Biochemist: The target is Ribonuclease VapC from Actinomycetes: MLIVDTGPLVALLNQNDPDHESCADLLESHDGELLITPYVLTETCYLLAKYVSPDAEINLVEAISAGDLVQTTTEQDDLARMVELMKQYRGFPLGIADASVIALAERFKVSSVATLDHHHFHAITPRHTTALTLLP

The starting design is a 77-residue minibinder: SDDEEYLAQLFQQYEDAYMNFLEQLFEKVEELRELRRSGASKEEIARALQEIKEVFDYSFEIFDRLQEKFEEAARRN

The two are predicted to dock like this:
């Protein structure tokens, strides 16, 4: 399982993104489930609508409908954990979508995260492992 | 506590907005796909795309406001 942050999804769906090829290679070659949180989905939709195109948004919806992206549910414990993380890292600040990715990784015991924001994710200490493996 | 109750209310508002957003988005995308399959006019397709944009515009104002409230609550401590 690979948990996918907003950056790589936007890059995947925007052929003009400078990170398009690396994110497409990563996400299309992954042998397993690609997991997204509700907060990553809404942030991705926002950025595609603002900076890309309606067709990119439609492609995202189709990927979810086809099962290429697995939409996860937010548990009550995830929300509590997200709040703790946002308070702990309020100097960044840590956004709600990034907090949701970390909380999901902890609950599912997943160590691999796709993100383009390696700087912020390197600064975060998850509960379940010594460090997240950040891809690409 | 008051902070926990407030954050639970924000969570519930986000979940309600999220479920409504998904329901409307999937419905409008399916309508567009059906119009394209049936060979609908350019005007019909343009209207369907505008309806999808309206779903995004409405929902993003809500998500932006809620995200700001989450971030503000995190900063208060």
């Amino acid at each position: 399982m690979l948990i996918v942050d907003t950056g790589p999804l936007v890059a995947l769906l925007n052929q003009n993104d400078p990170d398009h090829e690396s994110c497409a290679d990563l996400l299309e070659s992954h042998d397993g489930e690609l997991l997204i949180t509700p907060y990553v989905l809404t942030e991705t939709c926002y950025l595609l609508a603002k900076y890309v195109s309606p067709d990119a948004e439609i492609n995202l919806v189709e990927a979810i409908s086809a099962g290429d992206l697995v939409q996860t549910t937010t548990e009550q414990d995830d929300l509590a954990r997200m709040v703790e993380l946002m308070k702990q890292y309020r100097g960044f600040p840590l956004g709600i979508a990034d907090a949701s990715v970390i909380a999901l990784a902890e609950r599912f015991k997943v160590s691999s995260v796709a993100t383009l924001d390696h700087h912020h994710f390197h600064a975060i200490t998850p509960r379940h492992t010594t460090a997240l493996t950040l891809l690409p | 506590s008051d902070d926990e109750e407030y954050l639970a209310q924000l969570f519930q508002q986000y979940e309600d907005a999220y479920m409504n957003f998904l329901e409307q988005l999937f419905e409008k995308v399916e309508e567009l796909r059906e119009l394209r399959r049936s060979g609908a006019s350019k005007e019909e397709i343009a209207r369907a795309l505008q309806e999808i944009k309206e779903v995004f515009d409405y929902s993003f104002e809500i998500f932006d406001r809620l995200q700001e409230k989450f971030e503000e609550a995190a900063r208060r401590n």

How does it sit on the target?

Structural biologist: All structures and binding outcomes here come from computed models, not measurements. Two binder helices lie across a largely helical surface. In the middle, binder Tyr14, Tyr18, Phe21, Phe56, Phe60 and Phe63 cover the target helix bearing Tyr39, Thr42 and Cys45. At one end, binder Leu25, Phe26, Val29 and Leu32 meet a hydrophobic patch around target Ile58 and Val61. At the other, binder Leu7, Phe11 and Phe70 reach the region of target Leu79, Val83 and Ile96. This design is the parent sequence until a variant outranks it.

Biochemist: Does the Glu15His variant show enhanced affinity over the parent sequence?

Structural biologist: No, predicted affinity is diminished. Glu15, on the binder's first helix, only grazes target Thr74, yet the histidine variant cannot be placed reliably. So slight a contact does not explain the loss.

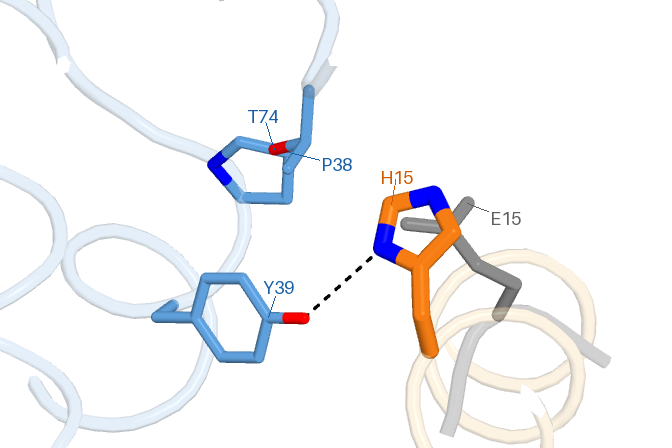
Glu15His, with the old side chain gray, the new one orange, and target Pro38, Tyr39 and Thr74 blue. In every panel, a dashed line is a polar contact in that particular model; the discussion ignores those that don't recur across predictions.

Biochemist: Does Tyr14Met make the binder stick better?

Structural biologist: No, it makes modelled binding worse. The tyrosine rests against target Tyr39 and hydrogen-bonds to target Thr42. Methionine has neither ring nor hydroxyl, which may be why no dependable binding mode emerges.

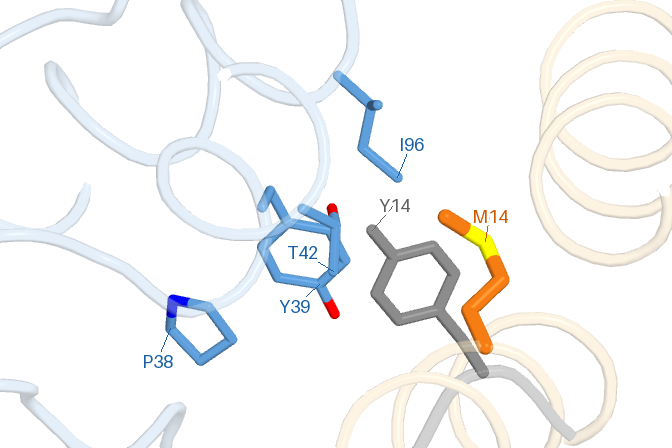
Tyr14Met laid onto the parent pose, near target Tyr39 and Thr42.

Biochemist: Is Phe63Tyr, on the second helix, likely to strengthen binding?

Structural biologist: No, it is predicted to be neutral. Phenylalanine touches target Thr42. Tyrosine keeps that contact, reaches target Tyr39 and Ile96, and hydrogen-bonds to target Glu43. Binder Phe70 also gains packing, but binder Tyr18 and Phe21 lose some, so the changes may cancel.

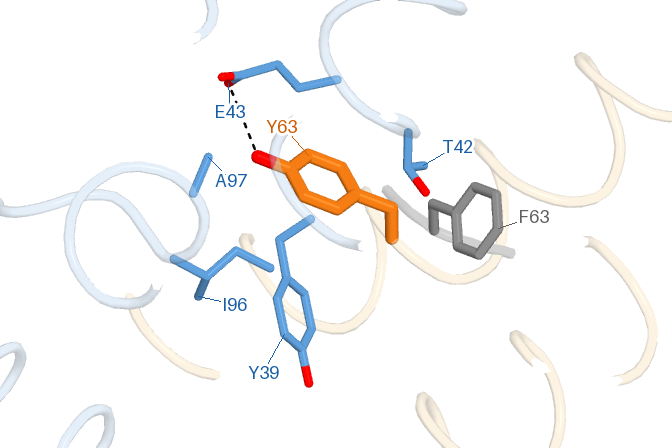
Phe63Tyr beside target Tyr39, Thr42, Glu43 and Ile96.

Biochemist: Does Ala74Leu enhance affinity?

Structural biologist: No, computed affinity is comparable. Alanine, late in the second helix, meets target Met86 and Lys87, and leucine adds target Val83. That gain may be offset as binder Leu32 leaves target Ile58 and binder Phe70 leaves target Leu79.

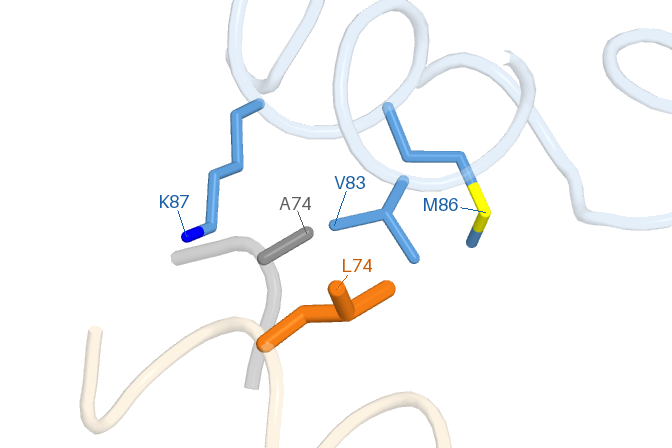
Ala74Leu beside target Val83, Met86 and Lys87.

Biochemist: Does Gln67Asp help the binder hold on?

Structural biologist: No, predicted binding is worse. Glutamine lies against target Ile96, while the variant's placement is uncertain. A shorter, charged side chain plausibly suits that hydrophobic neighbour less, and aspartate is also a poorer helix former.

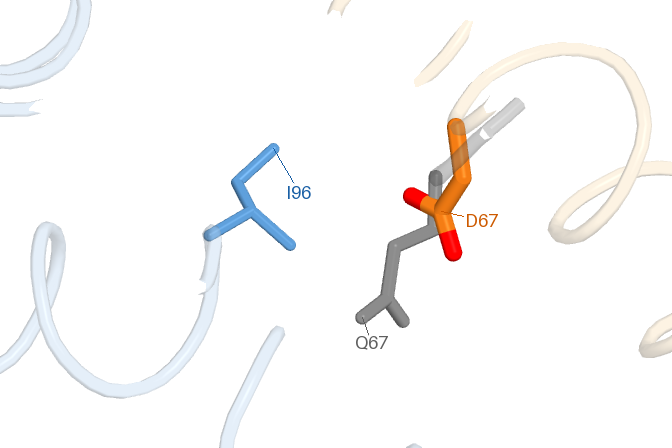
Gln67Asp beside target Ile96.

Biochemist: Are Phe11Tyr and Leu22Gly together likely to strengthen binding?

Structural biologist: No, they are expected to weaken it. On the first helix, Phe11 contacts target Thr74 and Leu79, and Leu22 skims target Leu41 and Gln71. The variant has no trustworthy fit. Burying a hydroxyl could be costly, or glycine could loosen the helix, but the effects cannot be separated.

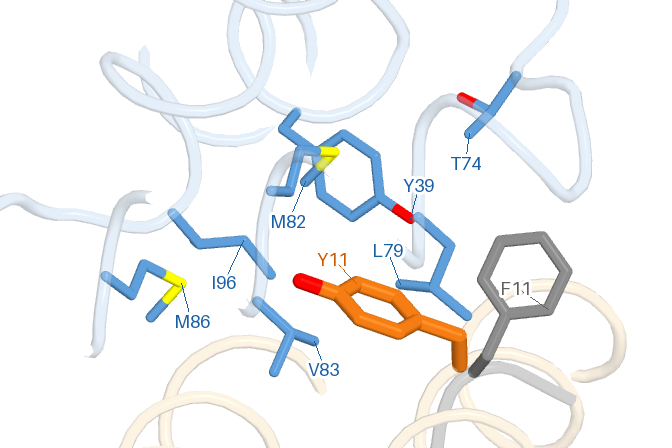
Phe11Tyr laid onto the parent pose, near target Thr74, Leu79 and Met82.

Biochemist: Does the Ala74Tyr variant show enhanced affinity?

Structural biologist: No, modelled affinity is diminished. Alanine fits against target Met86 and Lys87, but with tyrosine the complex is poorly defined. Since leucine is tolerated, the trouble may be the long, rigid ring.

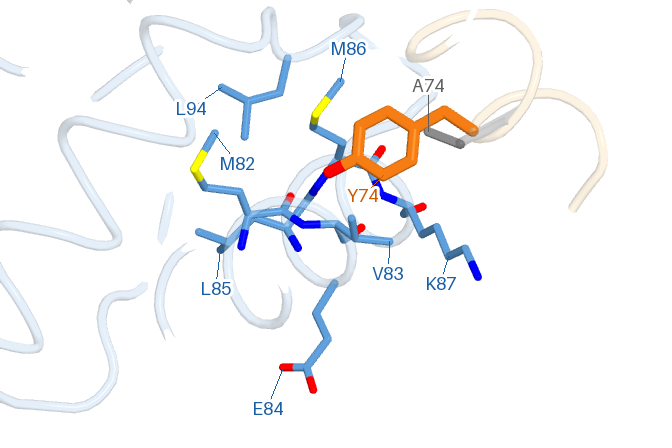
Ala74Tyr laid onto the parent pose, near target Val83, Met86 and Lys87.

Biochemist: Do Phe11Ser and Phe70Gly make it stick better?

Structural biologist: No, they make predicted binding far worse. Both rings touch target Leu79, and binder Phe70 also covers target Ile96. Without them, no convincing complex forms in the model. Stripping hydrophobic bulk from both helices probably undermines this end, though each replacement's share is unknown.

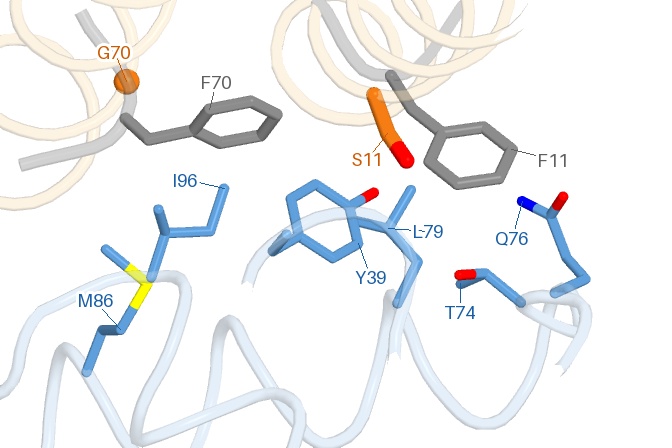
Phe11Ser and Phe70Gly laid onto the parent pose, near target Thr74, Leu79 and Ile96.

Biochemist: Is Phe60Leu likely to strengthen binding?

Structural biologist: No, the prediction is weaker binding. The ring, midway along the second helix, lies on target Cys45 and Tyr46. Leucine leaves the binder's position in doubt, perhaps because it cannot supply the same broad, flat face.

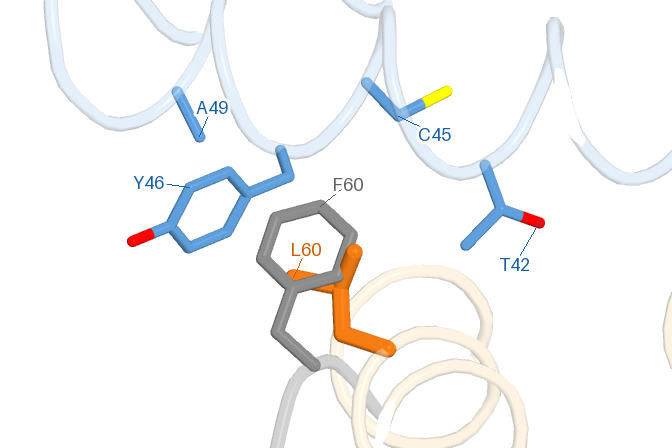
Phe60Leu beside target Cys45 and Tyr46.

Biochemist: Does Arg36Asn enhance affinity over the parent sequence?

Structural biologist: No, computed affinity falls. Arginine, late in the first helix, forms a salt bridge with target Asp55. The variant cannot be positioned with confidence, and short, neutral asparagine presumably cannot replace that charge pairing.

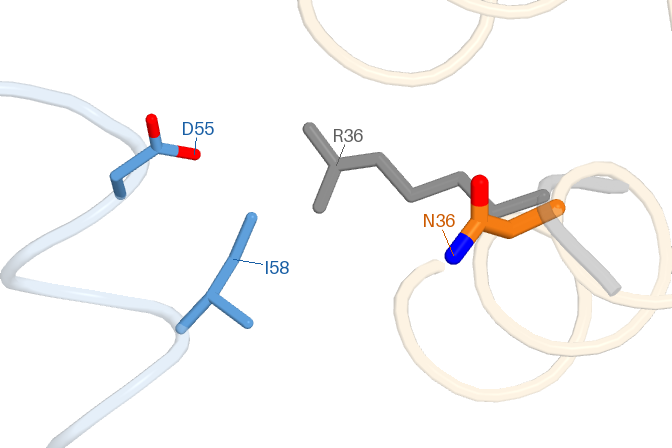
Arg36Asn laid onto the parent pose, near target Asp55 and Ile58.

Biochemist: Does Phe70Tyr give a better grip?

Structural biologist: No, it worsens predicted binding. Phenylalanine nestles against target Leu79 and Ile96, whereas the tyrosine variant has no reliable placement. Those hydrocarbon side chains offer a hydroxyl no hydrogen bond, which may account for it.

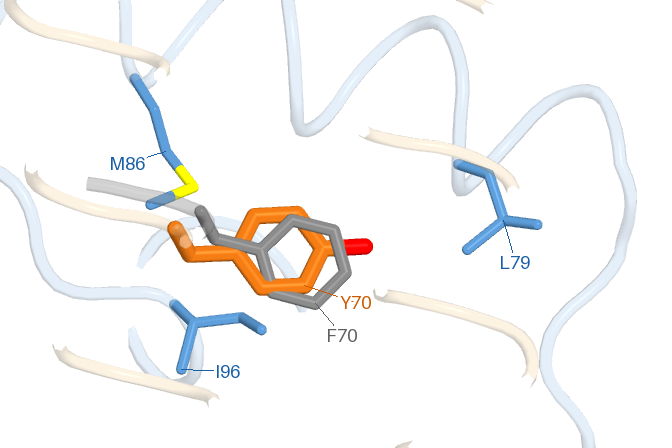
Phe70Tyr beside target Leu79, Met86 and Ile96.

Biochemist: Are Phe11Leu and Ala73Trp likely to strengthen binding?

Structural biologist: Yes, the predicted gain is large, and this becomes the parent sequence. Where Phe11 meets target Thr74 and Leu79, leucine sits against target Met82, Met86 and Ile96, with a backbone hydrogen bond to target Tyr39. Ala73 hardly reaches target Lys87, whereas tryptophan spreads over target Met86, Lys87 and Arg90, with a backbone hydrogen bond to that arginine.

Elsewhere, binder Asp3 gains a salt bridge to target Arg90 and binder Glu4 gains packing. Binder Tyr14 loses its hydrogen bond, and binder Gln67 and Phe70 give up some packing. This end seems to reseat more favorably, but neither replacement can be credited alone.

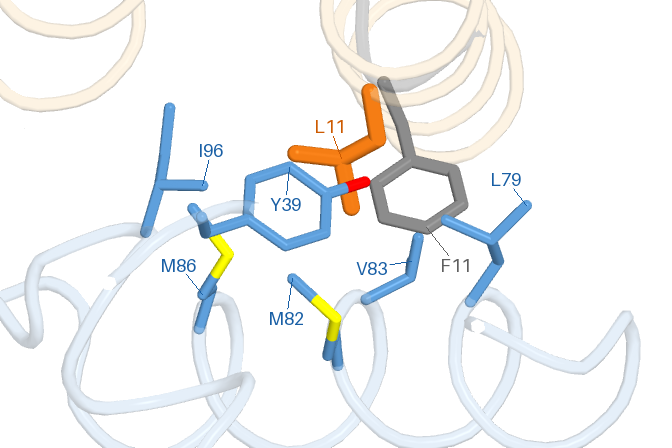
Phe11Leu, with the old binder laid onto the new pose, near target Tyr39, Met82, Met86 and Ile96.

Biochemist: Does Leu11Lys show enhanced affinity over that parent sequence?

Structural biologist: No, predicted affinity is greatly diminished. Leucine lies among target Met82, Met86 and Ile96, and with lysine no credible arrangement emerges. Burying a charge in that hydrophobic patch is the likely cost.

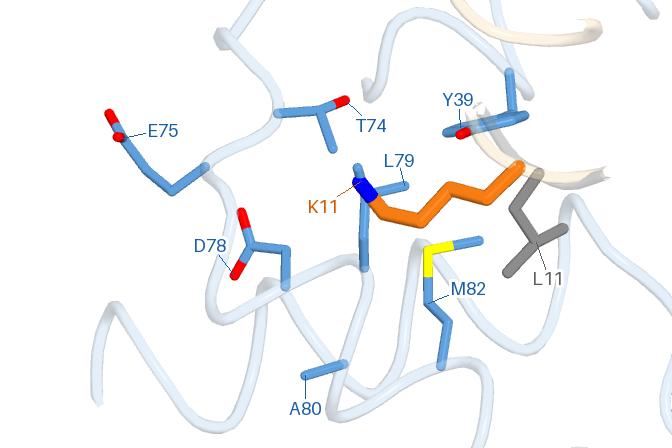
Leu11Lys laid onto the parent pose, near target Tyr39, Leu79 and Met82.

Biochemist: Do Glu4Asp and Phe60Tyr make the binder stick better?

Structural biologist: No, modelled binding is worse. Near the binder's N-terminus, aspartate keeps glutamate's salt bridge to target Lys87 but no longer reaches target Val83. Tyrosine at 60 keeps target Tyr46 but loses target Thr42 and Cys45. Either loss of packing could be responsible.

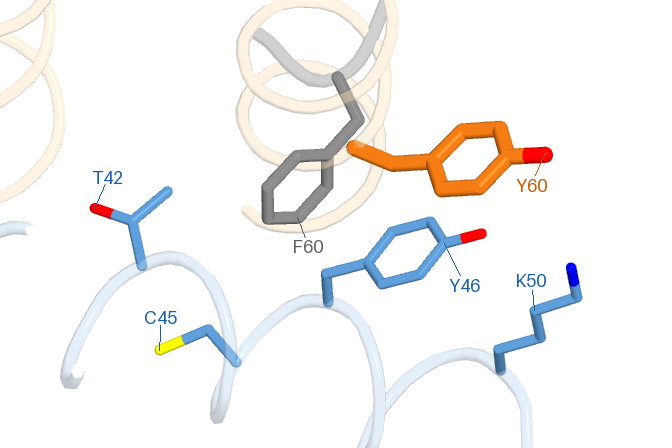
Phe60Tyr beside target Thr42, Cys45, Tyr46 and Lys50.

Biochemist: Is Tyr18Val likely to strengthen binding?

Structural biologist: Yes, by a large predicted margin, so valine joins the parent sequence. Tyrosine at this stage covers target Pro38, Tyr39 and Thr42 and hydrogen-bonds to target Thr74. Valine keeps the packing without that bond. Meanwhile, binder Glu15 gains a hydrogen bond to target Tyr39 and settles against it and target Leu79. The smaller side chain may let the first helix seat more snugly.

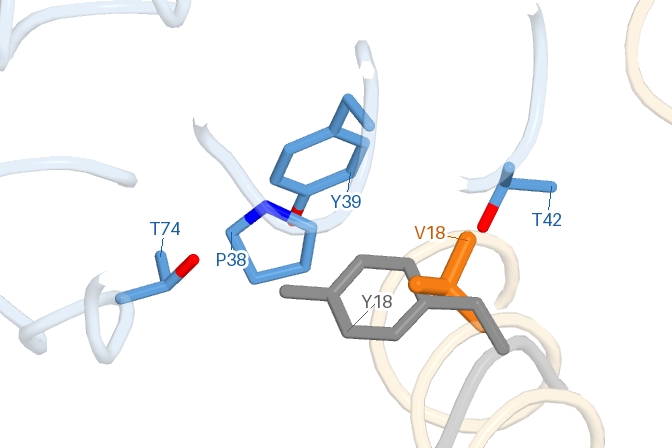
Tyr18Val beside target Pro38, Tyr39, Thr42 and Thr74.

Biochemist: Does the Phe56Ile variant show enhanced affinity?

Structural biologist: No, computed affinity is comparable, and the parent sequence stays. This second-helix ring touches target Cys45, Ala49 and Glu57, while isoleucine retains only Glu57. Binder Leu11 shifts from target Val83 and Met86 to Leu79, and binder Phe60 leaves target Thr42. The ring at 56 appears dispensable.

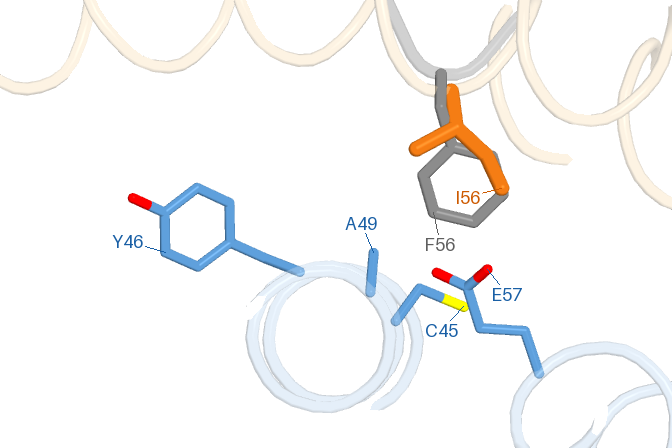
Phe56Ile beside target Cys45, Ala49 and Glu57.

Biochemist: Does Phe56Asn make it stick better?

Structural biologist: Yes, it improves predicted binding and is carried forward. Asparagine trades the ring's packing for a hydrogen bond to target Glu57. Binder Leu25 also reaches that glutamate, and binder Phe60 exchanges target Thr42 for Ala49 and Lys50, although binder Arg33 loses its salt bridge to target Glu62. Since isoleucine brings no gain, offering the carboxylate a polar partner probably matters more than simply shrinking the residue.

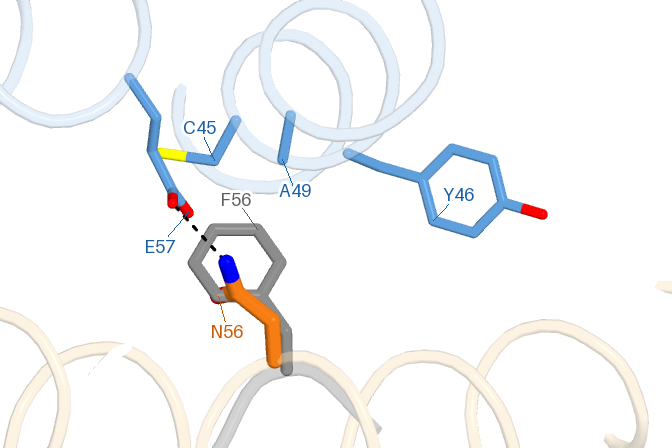
Phe56Asn beside target Cys45, Ala49 and Glu57.

Biochemist: Are Leu7Tyr and Leu22Thr likely to strengthen binding?

Structural biologist: No, they are predicted to weaken it. Leu7 touches target Val83 and Met86, and tyrosine keeps only Met86. Leu22 touches target Pro38 and Leu41, and threonine keeps only Leu41. Binder Glu4, Leu11 and Phe60 lose contacts too. Thinner hydrophobic packing is a plausible cause, with neither replacement isolated.

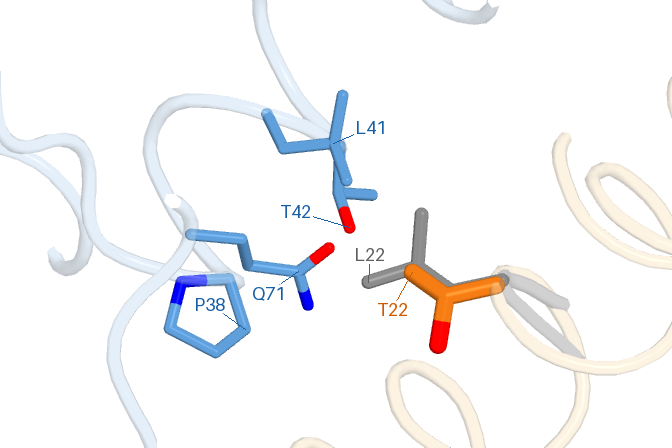
Leu22Thr beside target Pro38 and Leu41.

Biochemist: Which design ranks highest overall?

Structural biologist: The one carrying Phe11Leu, Tyr18Val, Phe56Asn and Ala73Trp, which has a confidently modelled interface and is predicted to bind far better than the start: SDDEEYLAQLLQQYEDAVMNFLEQLFEKVEELRELRRSGASKEEIARALQEIKEVNDYSFEIFDRLQEKFEEWARRN

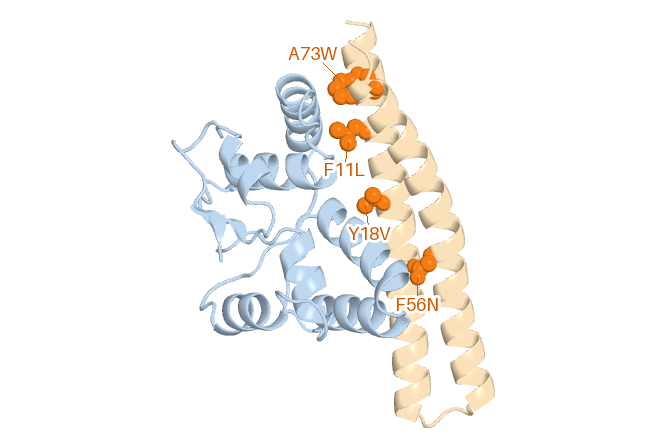
The whole final complex, with the target pale blue, the binder pale orange and side chains that differ from the start as orange spheres.

Biochemist: What does this target want from a binder?

Structural biologist: The predictions favor a hydrophobic face with well-placed polar partners. That means leucine at binder position 11 against target Met82, Val83 and Ile96, compact valine at 18 over target Pro38, Tyr39 and Thr42, and asparagine at 56 for target Glu57. Tryptophan at 73, along target Lys87 and Arg90, is favored at least in company with Leu11.

They also favor keeping binder Tyr14, Phe60 and Phe70 as they are, with Glu15 facing target Tyr39. Binder Arg36 and Gln67 outrank their replacements in the starting design, though neither is a main contact in the final one. Binder Leu25, Phe26, Val29 and Leu32 still cover the patch around target Ile58 and Val61, but no variant tests them.

The models argue against lysine at 11, tyrosine at 70 or 74, leucine at 60, and removing hydrophobic bulk from 11 and 70 together. Extra contacts alone, as at 63 and 74, bring no predicted gain, while a smaller side chain can when its shape and chemistry suit its neighbours.